The target is a BolA-like protein from Filarioidea.

Target sequence: MNVTLQKKLEMALKPTHLSVEDFSDGCGLKFRLVIVSDSFDNKTTLASHRLVYDVLKEEMQAIHALEIKTYTPEKWNAIDESEKTKTVY

Starting antibody Fv, numbered sequentially along each chain: VH: EVQLLESGGGLVQPGGSLRLSCAASGFTISNLYSNWVRQAPGKGLEWVSSIFRGTGSTYYADSVKGRFTISRDNSKNTLYLQMNSLRAEDTAVYYCAGYIPNKRMDVWGQGTTVTVSS VL: DIQMTQSPSSLSASVGDRVTITCRSSQRILIFLNWYQQKPGKAPKLLIFVASRLQSGVPSRFRGSGSETDFTLTISGLQPEDSATYYCQQDYIVPLTFGGGTKVEIK

Folding the sequences together gives this model.
Amino acid sequence: MNVTLQKKLEMALKPTHLSVEDFSDGCGLKFRLVIVSDSFDNKTTLASHRLVYDVLKEEMQAIHALEIKTYTPEKWNAIDESEKTKTVY
Amino acid sequence: EVQLLESGGGLVQPGGSLRLSCAASGFTISNLYSNWVRQAPGKGLEWVSSIFRGTGSTYYADSVKGRFTISRDNSKNTLYLQMNSLRAEDTAVYYCAGYIPNKRMDVWGQGTTVTVSS
Amino acid sequence: DIQMTQSPSSLSASVGDRVTITCRSSQRILIFLNWYQQKPGKAPKLLIFVASRLQSGVPSRFRGSGSETDFTLTISGLQPEDSATYYCQQDYIVPLTFGGGTKVEIK
């Protein structure tokens, strides 16, 4: 599943940075995503997250929980390095 | 000064092989979402193959799958397309192209011509 | 595979005209559609990405719109240098696919 998510997100969003963390447990598949992409330019957080869900709609049928952080490259470059480290697992 | 430059095209007989090279300058090839795109004489554009910057995953059009191999050599800053078992229908101008996300740049080479003829 | 149907295949227009080119995908591609311009003997040049975003250095007379399956490229105030073939291309799902092209000629 992890490699499948990476491939689909790379194909559609062409990210400058992509982190996929698997934190699955006995309840099912769980992932945390950090995605930096120009595809999020001029989008609200809700619209950006919706775009990610639409890209992954087939995989969402099997995923129990998905936590998403989306950034434009400008916003990503503007955040503190300690925040980047915490965001990238 | 960002450039892609293709080389290695030429005339080859059916069943033959060629290796195309695409040299990058002004940026690091590992940062490119890289593609080979071809255009047969008088025809439209056709995607051939991709290699992605993140996972390094490779993808191929059905028409070339099993015959062509995309790769990159980061030490030479160069993308390659190994073309085996060439057919007349592979005759085209081959473009190296891609997207450099951290520069927000689309970049295309000038193309190299491959002619497959008896 | 996602088929991209471009219309018209060719058109002829005068300088200053408004020109509209359509592109339809056989499946949903969300916003993941690019528009390219290609002049004879040259490599394609990206005009529009993610359906509606203008590439840096591209004149504002070019506009992209649409989502899902129906997309449009509009040139408002056609210029002589806009004589070219235009391609739409989806980059949502492999295999990546191009439209058949629209040749724009100046009268």

All structures and all shifts in binding described here are computed predictions, and none has been checked by experiment.

Trial 1, heavy G54L + heavy N102E, comes out ahead of the starting design in the prediction. In CDR-H2, heavy Gly54 offers only a backbone hydrogen bond to target Glu10. Leucine keeps that bond and lies against target Glu10, Pro15, Thr16 and His17, plausibly covering surface that glycine leaves bare. In CDR-H3, heavy Glu102 rests on target Thr16, which asparagine only grazes. Heavy Tyr33 and Arg53 also gain hydrogen bonds to target Glu10. Either substitution could be responsible, and both enter the working design.

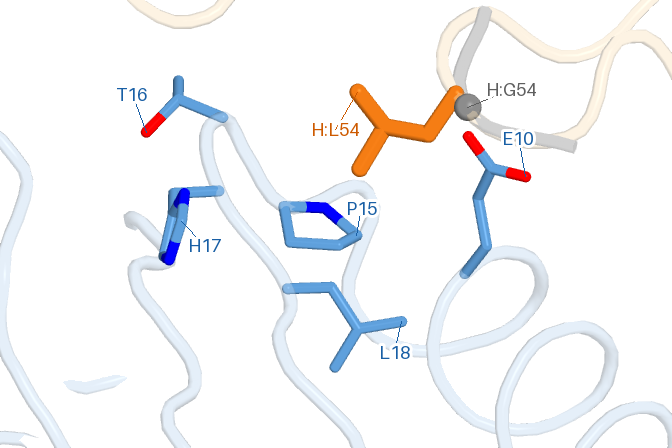
Heavy G54L beside target Glu10 and Pro15 to Leu18, with the old side chain gray, the new one orange and target residues blue. Here and below, any dashes link polar atoms that lie close in one sampled model; a bond that most other predictions lack is treated as absent in the text.

In trial 2, light R53N leaves predicted binding essentially unchanged. Light Arg53 in CDR-L2 forms a salt bridge with target Asp41, whereas the shorter, neutral asparagine makes no lasting contact. The bridge appears to contribute little, as is common for charge pairs that compete with water. The working design keeps arginine.

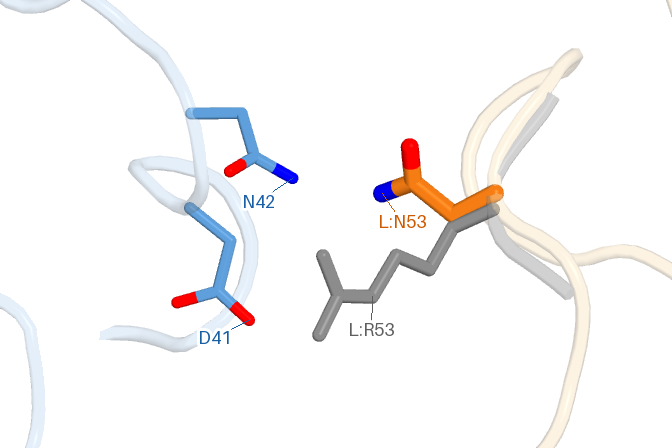
Light R53N near target Asp41 and Asn42.

Trial 3, light L30Y + light F32W, ranks far lower. In CDR-L1, light Leu30 lies against target Asp54 and Val55, while light Phe32 occupies a hydrophobic patch formed by target Ala12, Leu13, Leu51 and Val55. The variant cannot be placed reliably, so its contacts are unknown. The larger rings may overcrowd a close fit between helices, and neither is kept.

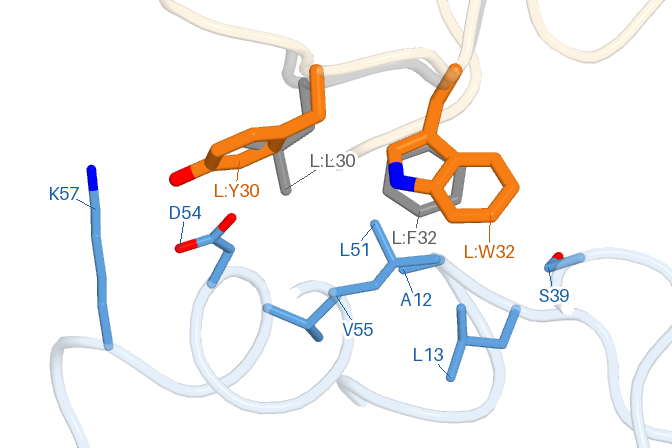
Light L30Y + light F32W with target residues including Ala12, Leu13, Leu51, Asp54 and Val55.

With light I31Y + light V94W in trial 4, predicted binding is greatly reduced. Light Tyr31 meets target Leu51, and light Trp94 in CDR-L3 meets target Met11, just as the smaller residues do. Elsewhere, light Leu30 loses target Val55, and heavy Arg53 loses its backbone bond to target Glu10. These modest changes do not fully explain the drop, although the added bulk reaches no new partner. The pair is discarded.

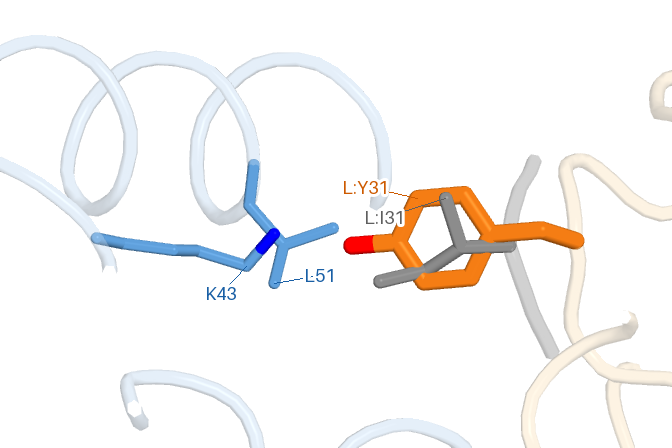
Light I31Y next to target Lys43 and Leu51.

Trial 5, heavy L54Y + heavy R104Y, falls far behind in the prediction. Heavy Tyr54 reaches target Leu18 but gives up Pro15 and Thr16, and heavy Tyr33 loses its hydrogen bond to target Glu10. In CDR-H3, heavy Arg104 forms salt bridges with target Asp38, Asp41 and Glu74, whereas tyrosine merely leans on Asp38. Removing a positive charge from this acidic cluster is a likely cost, though it cannot be separated from the change at heavy position 54. Leucine and arginine stay.

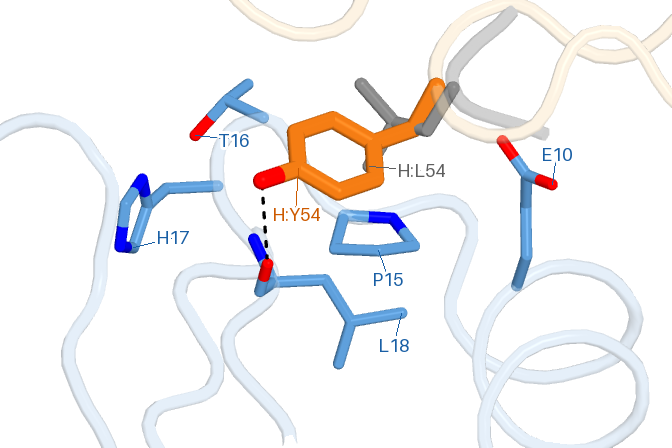
Heavy L54Y alongside target Glu10, Pro15, Thr16, His17 and Leu18.

In trial 6, heavy Y33I + heavy F52V ranks lower. Heavy Tyr33 in CDR-H1 contacts target Glu10 and Lys14, and hydrogen-bonds to Glu10 and the backbone of Pro15. Isoleucine, with no hydroxyl, retains only the Lys14 contact. In CDR-H2, valine still touches target Glu10 but lacks the reach of heavy Phe52 to target Met11. Both polar and nonpolar contacts are thus lost, and the working design keeps its aromatic residues.

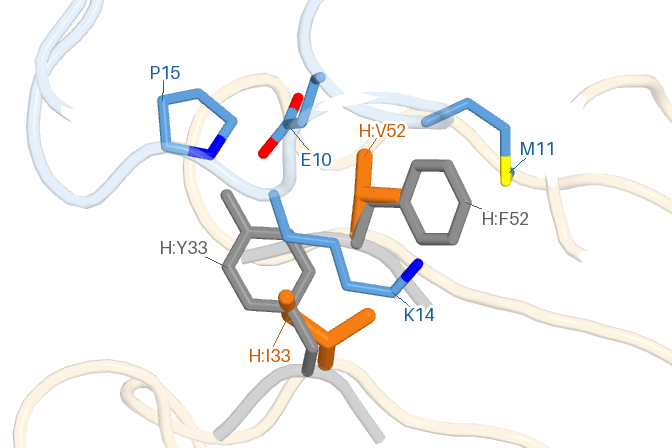
Heavy Y33I + heavy F52V with target Glu10, Met11, Lys14 and Pro15.

Predicted binding drops sharply in trial 7, with heavy Y33E + light I93Y. Light Ile93 in CDR-L3 only brushes target Met11 beforehand, and the variant yields no dependable binding geometry. Glutamate at heavy position 33 might pair with target Lys14, but it would also replace a hydrogen-bond donor with a negative charge beside target Glu10. That mismatch is a plausible cause, without excluding the new tyrosine. Neither substitution is retained.

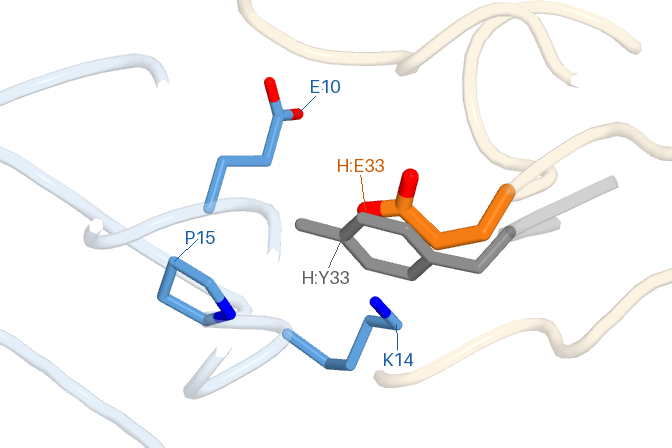
Heavy Y33E near target Glu10, Lys14 and Pro15.

Trial 8, heavy Y59L, comes out behind in the prediction. Heavy Tyr59 in CDR-H2 rests against target Met11, while leucine makes no persistent contact. Heavy Phe52 picks up target Lys7, but light Tyr92 loses target Ala12. Aromatic rings sit well against methionine, and hydrophobicity alone seems not to replace the reach and flat face of tyrosine, which is kept.

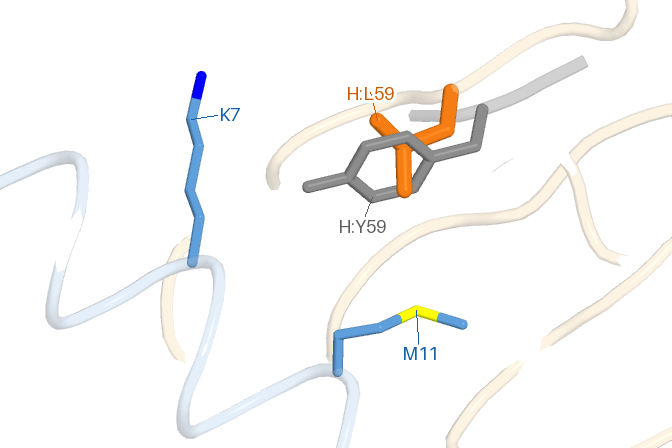
Heavy Y59L beside target Lys7 and Met11.

In trial 9, heavy D106G improves predicted binding. Neither aspartate nor glycine at this CDR-H3 position engages the target consistently, so the contacts do not explain the gain. An indirect effect on loop shape or charge is possible. Heavy Gly106 joins the working design.

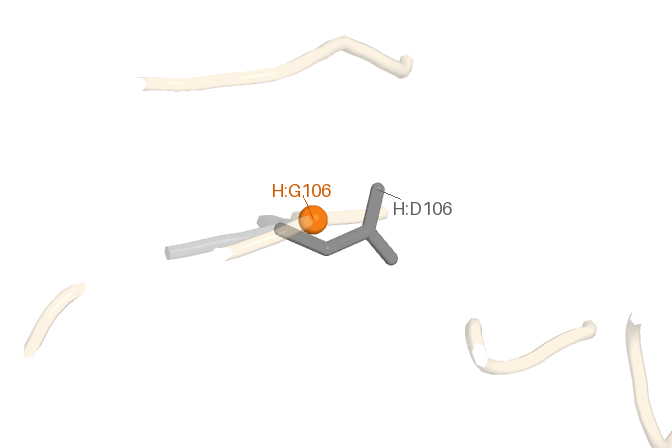
Heavy D106G, with no target residue close enough to draw.

Trial 10, heavy K103E, ranks about level with the working design. Neither side chain holds a contact with the target, which probably explains why charge reversal is tolerated directly beside the salt-bridging heavy Arg104. Lysine remains.

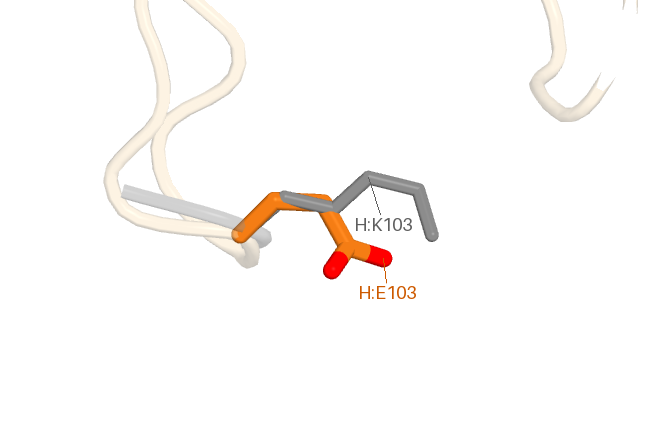
Heavy K103E, with no target residue within drawing range.

For trial 11, heavy R53A + heavy L54F, predicted binding is reduced. Heavy Arg53 touches target Thr16 and makes a backbone hydrogen bond to target Glu10, and alanine does neither. Heavy Phe54 also loses its backbone bond to Glu10 and, like tyrosine earlier, trades target Pro15 and Thr16 for Leu18. Heavy Tyr59 lets go of target Met11 as well. Branched leucine may fit this surface better than a flat ring, although neither aromatic residue is tried alone. The working design stands.

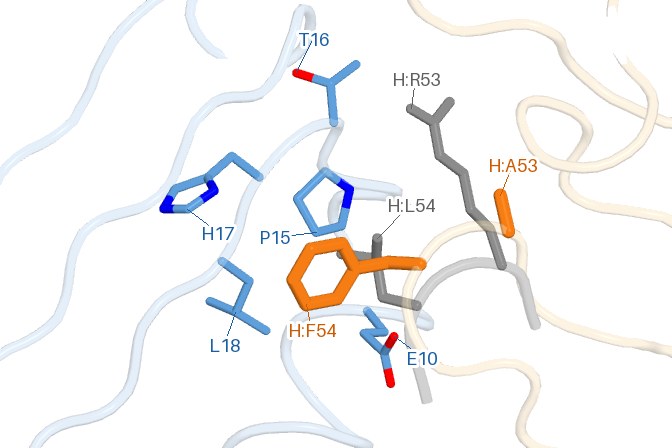
Heavy R53A + heavy L54F with target Glu10 and Pro15 to Leu18.

Trial 12, heavy Y33T + light L30G, ranks much lower, and the placement of the variant is uncertain. Threonine has a hydroxyl but is probably too short to reproduce the bonds from heavy Tyr33 to target Glu10 and Pro15. Glycine removes the light-chain side chain that covers target Asp54 and Val55. Both chains may therefore lose support at once, and the pair is dropped.

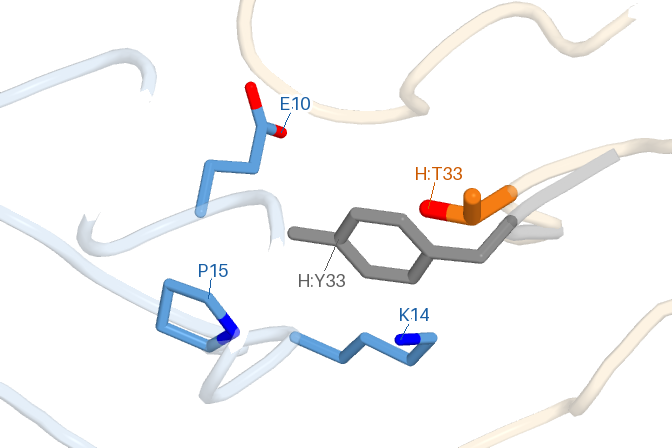
Heavy Y33T, with the variant laid onto the earlier design's pose, near target Glu10, Lys14 and Pro15.

In trial 13, heavy E102H + light L30Y comes out behind in the prediction. Histidine contacts target Thr16 as glutamate does, but light Tyr30 keeps only target Asp54 and loses the hydrophobic contact with Val55. Heavy Leu54 also loses target Pro15 and His17. Since light Tyr30 still permits a defined complex here, the larger drop in trial 3 may involve light Trp32, although the backgrounds differ. Neither substitution is adopted.

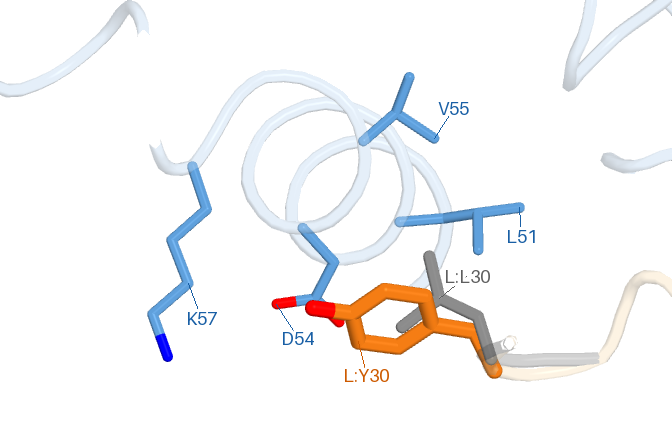
Light L30Y beside target Leu51, Asp54, Val55 and Lys57.

Trial 14, heavy S57I + heavy Y99F, makes little difference to predicted binding. In CDR-H2, isoleucine settles against target Lys7, which serine scarcely reaches. In CDR-H3, phenylalanine loses the hydrogen bond and contact that heavy Tyr99 makes with target Asp38, while heavy Arg104 gains a salt bridge to that residue. Gains and losses may cancel, or all may be small. The working design is unchanged.

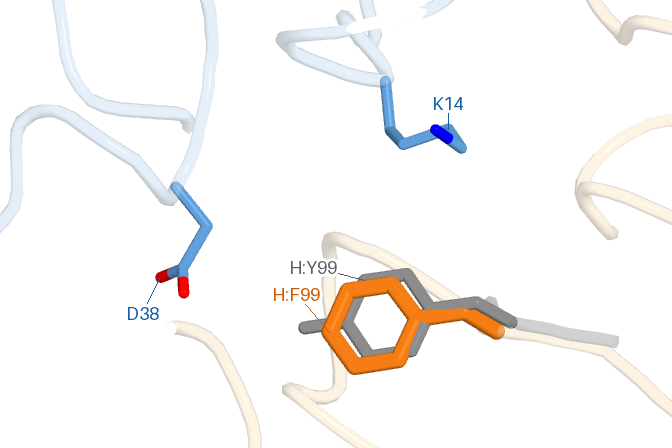
Heavy Y99F near target Lys14 and Asp38.

With heavy T58I + light L96F, trial 15 ranks higher. Heavy position 58 in CDR-H2 has no stable target contact before or after. Light Leu96 in CDR-L3 has none either, but phenylalanine reaches target Met11, joining heavy Phe52, heavy Tyr59 and light Val94 around it. Fuller enclosure of the methionine is the visible explanation, though an indirect contribution from heavy Ile58 remains possible. Both are carried forward.

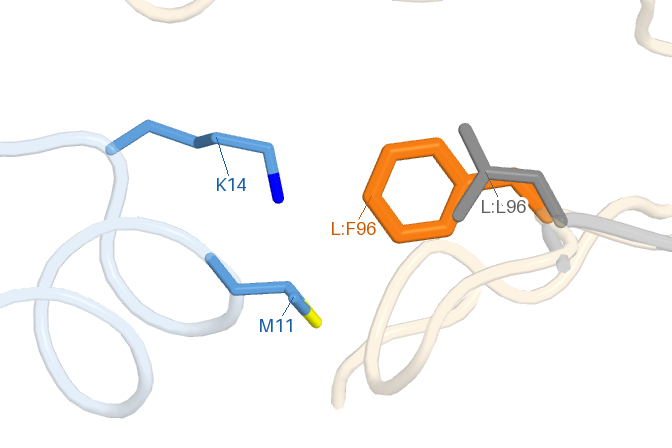
Light L96F with target Met11 and Lys14.

Predicted binding is reduced in trial 16 by heavy F52I + heavy Y59H. Histidine preserves the contact of heavy Tyr59 with target Met11. Isoleucine at heavy position 52, like valine earlier, keeps target Glu10 but loses Met11. Heavy Arg53 and Leu54 also lose target Thr16, suggesting that CDR-H2 sits less closely. Phenylalanine and tyrosine are retained.

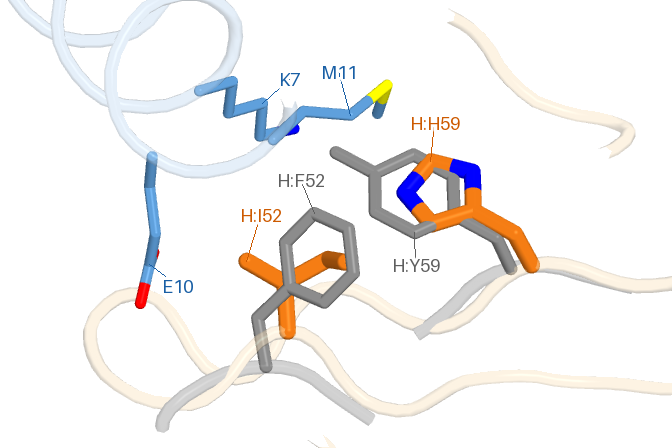
Heavy F52I + heavy Y59H with target Lys7, Glu10 and Met11.

Trial 17, light Y92F, is roughly even in the prediction. This CDR-L3 ring stays against target Ala12 and adds a contact with target Val55. Tyrosine makes no hydrogen bond to the target here, so its hydroxyl appears dispensable on this nonpolar surface. The working design keeps tyrosine.

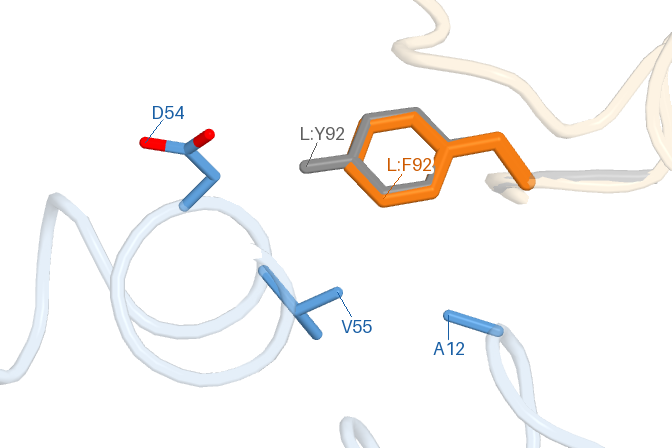
Light Y92F beside target Ala12, Asp54 and Val55.

In trial 18, light F49I + light F96Y leaves predicted binding about the same. Light framework position 49 only skims target Asp38 with either residue. Light Tyr96 keeps the contact with target Met11, hydrogen-bonds to its backbone and touches target Lys14, while light Arg53 gains a salt bridge with target Asp38. The added polar contacts bring no clear benefit, perhaps because they replace bonds to water. Neither substitution is kept.

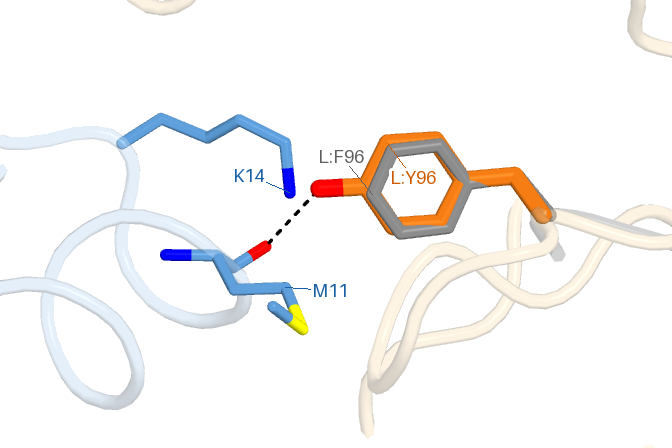
Light F96Y next to target Met11 and Lys14.

The best design overall is that of trial 15, carrying heavy G54L + N102E + D106G + T58I and light L96F. It comes out far ahead of the start in the prediction, and its interface is modelled with confidence.

Final sequence: VH: EVQLLESGGGLVQPGGSLRLSCAASGFTISNLYSNWVRQAPGKGLEWVSSIFRLTGSIYYADSVKGRFTISRDNSKNTLYLQMNSLRAEDTAVYYCAGYIPEKRMGVWGQGTTVTVSS VL: DIQMTQSPSSLSASVGDRVTITCRSSQRILIFLNWYQQKPGKAPKLLIFVASRLQSGVPSRFRGSGSETDFTLTISGLQPEDSATYYCQQDYIVPFTFGGGTKVEIK

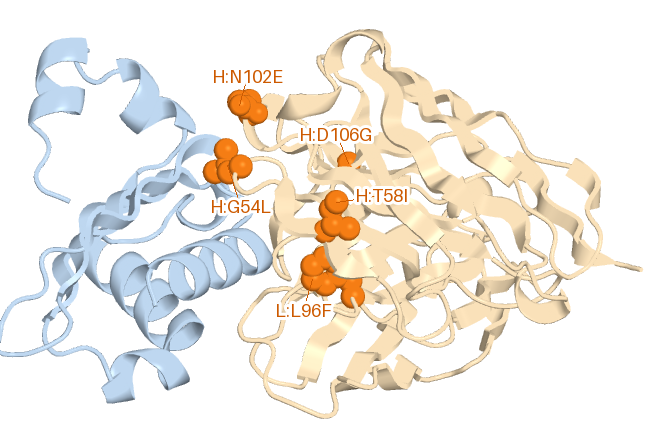
The final complex, with the target pale blue, the binder pale orange and side chains that differ from the start as orange spheres.

The predictions favor a binder centered on target Glu10 to Thr16. Target Met11 is best surrounded by aromatic rings at heavy positions 52 and 59 and light position 96, alongside light Val94. Target Glu10 takes hydrogen bonds from heavy Tyr33, heavy Thr55 and the CDR-H2 backbone, with heavy Leu54 covering the adjoining loop and strand. On the flanks, light Leu30, Ile31 and Phe32 suit the hydrophobic surface around target Leu51 and Val55, light Asp91 pairs with target Lys14, and heavy Arg104 faces the acidic cluster. Glycine is favored over aspartate at heavy position 106, for reasons the contacts leave open.

The predictions disfavor replacing heavy Tyr33, shrinking the rings around target Met11, and putting bulkier aromatics into CDR-L1, light position 94 or heavy position 54, though most of this evidence comes from paired substitutions. The light Arg53 salt bridge, the charge at heavy position 103 and the light Tyr92 hydroxyl appear to matter little.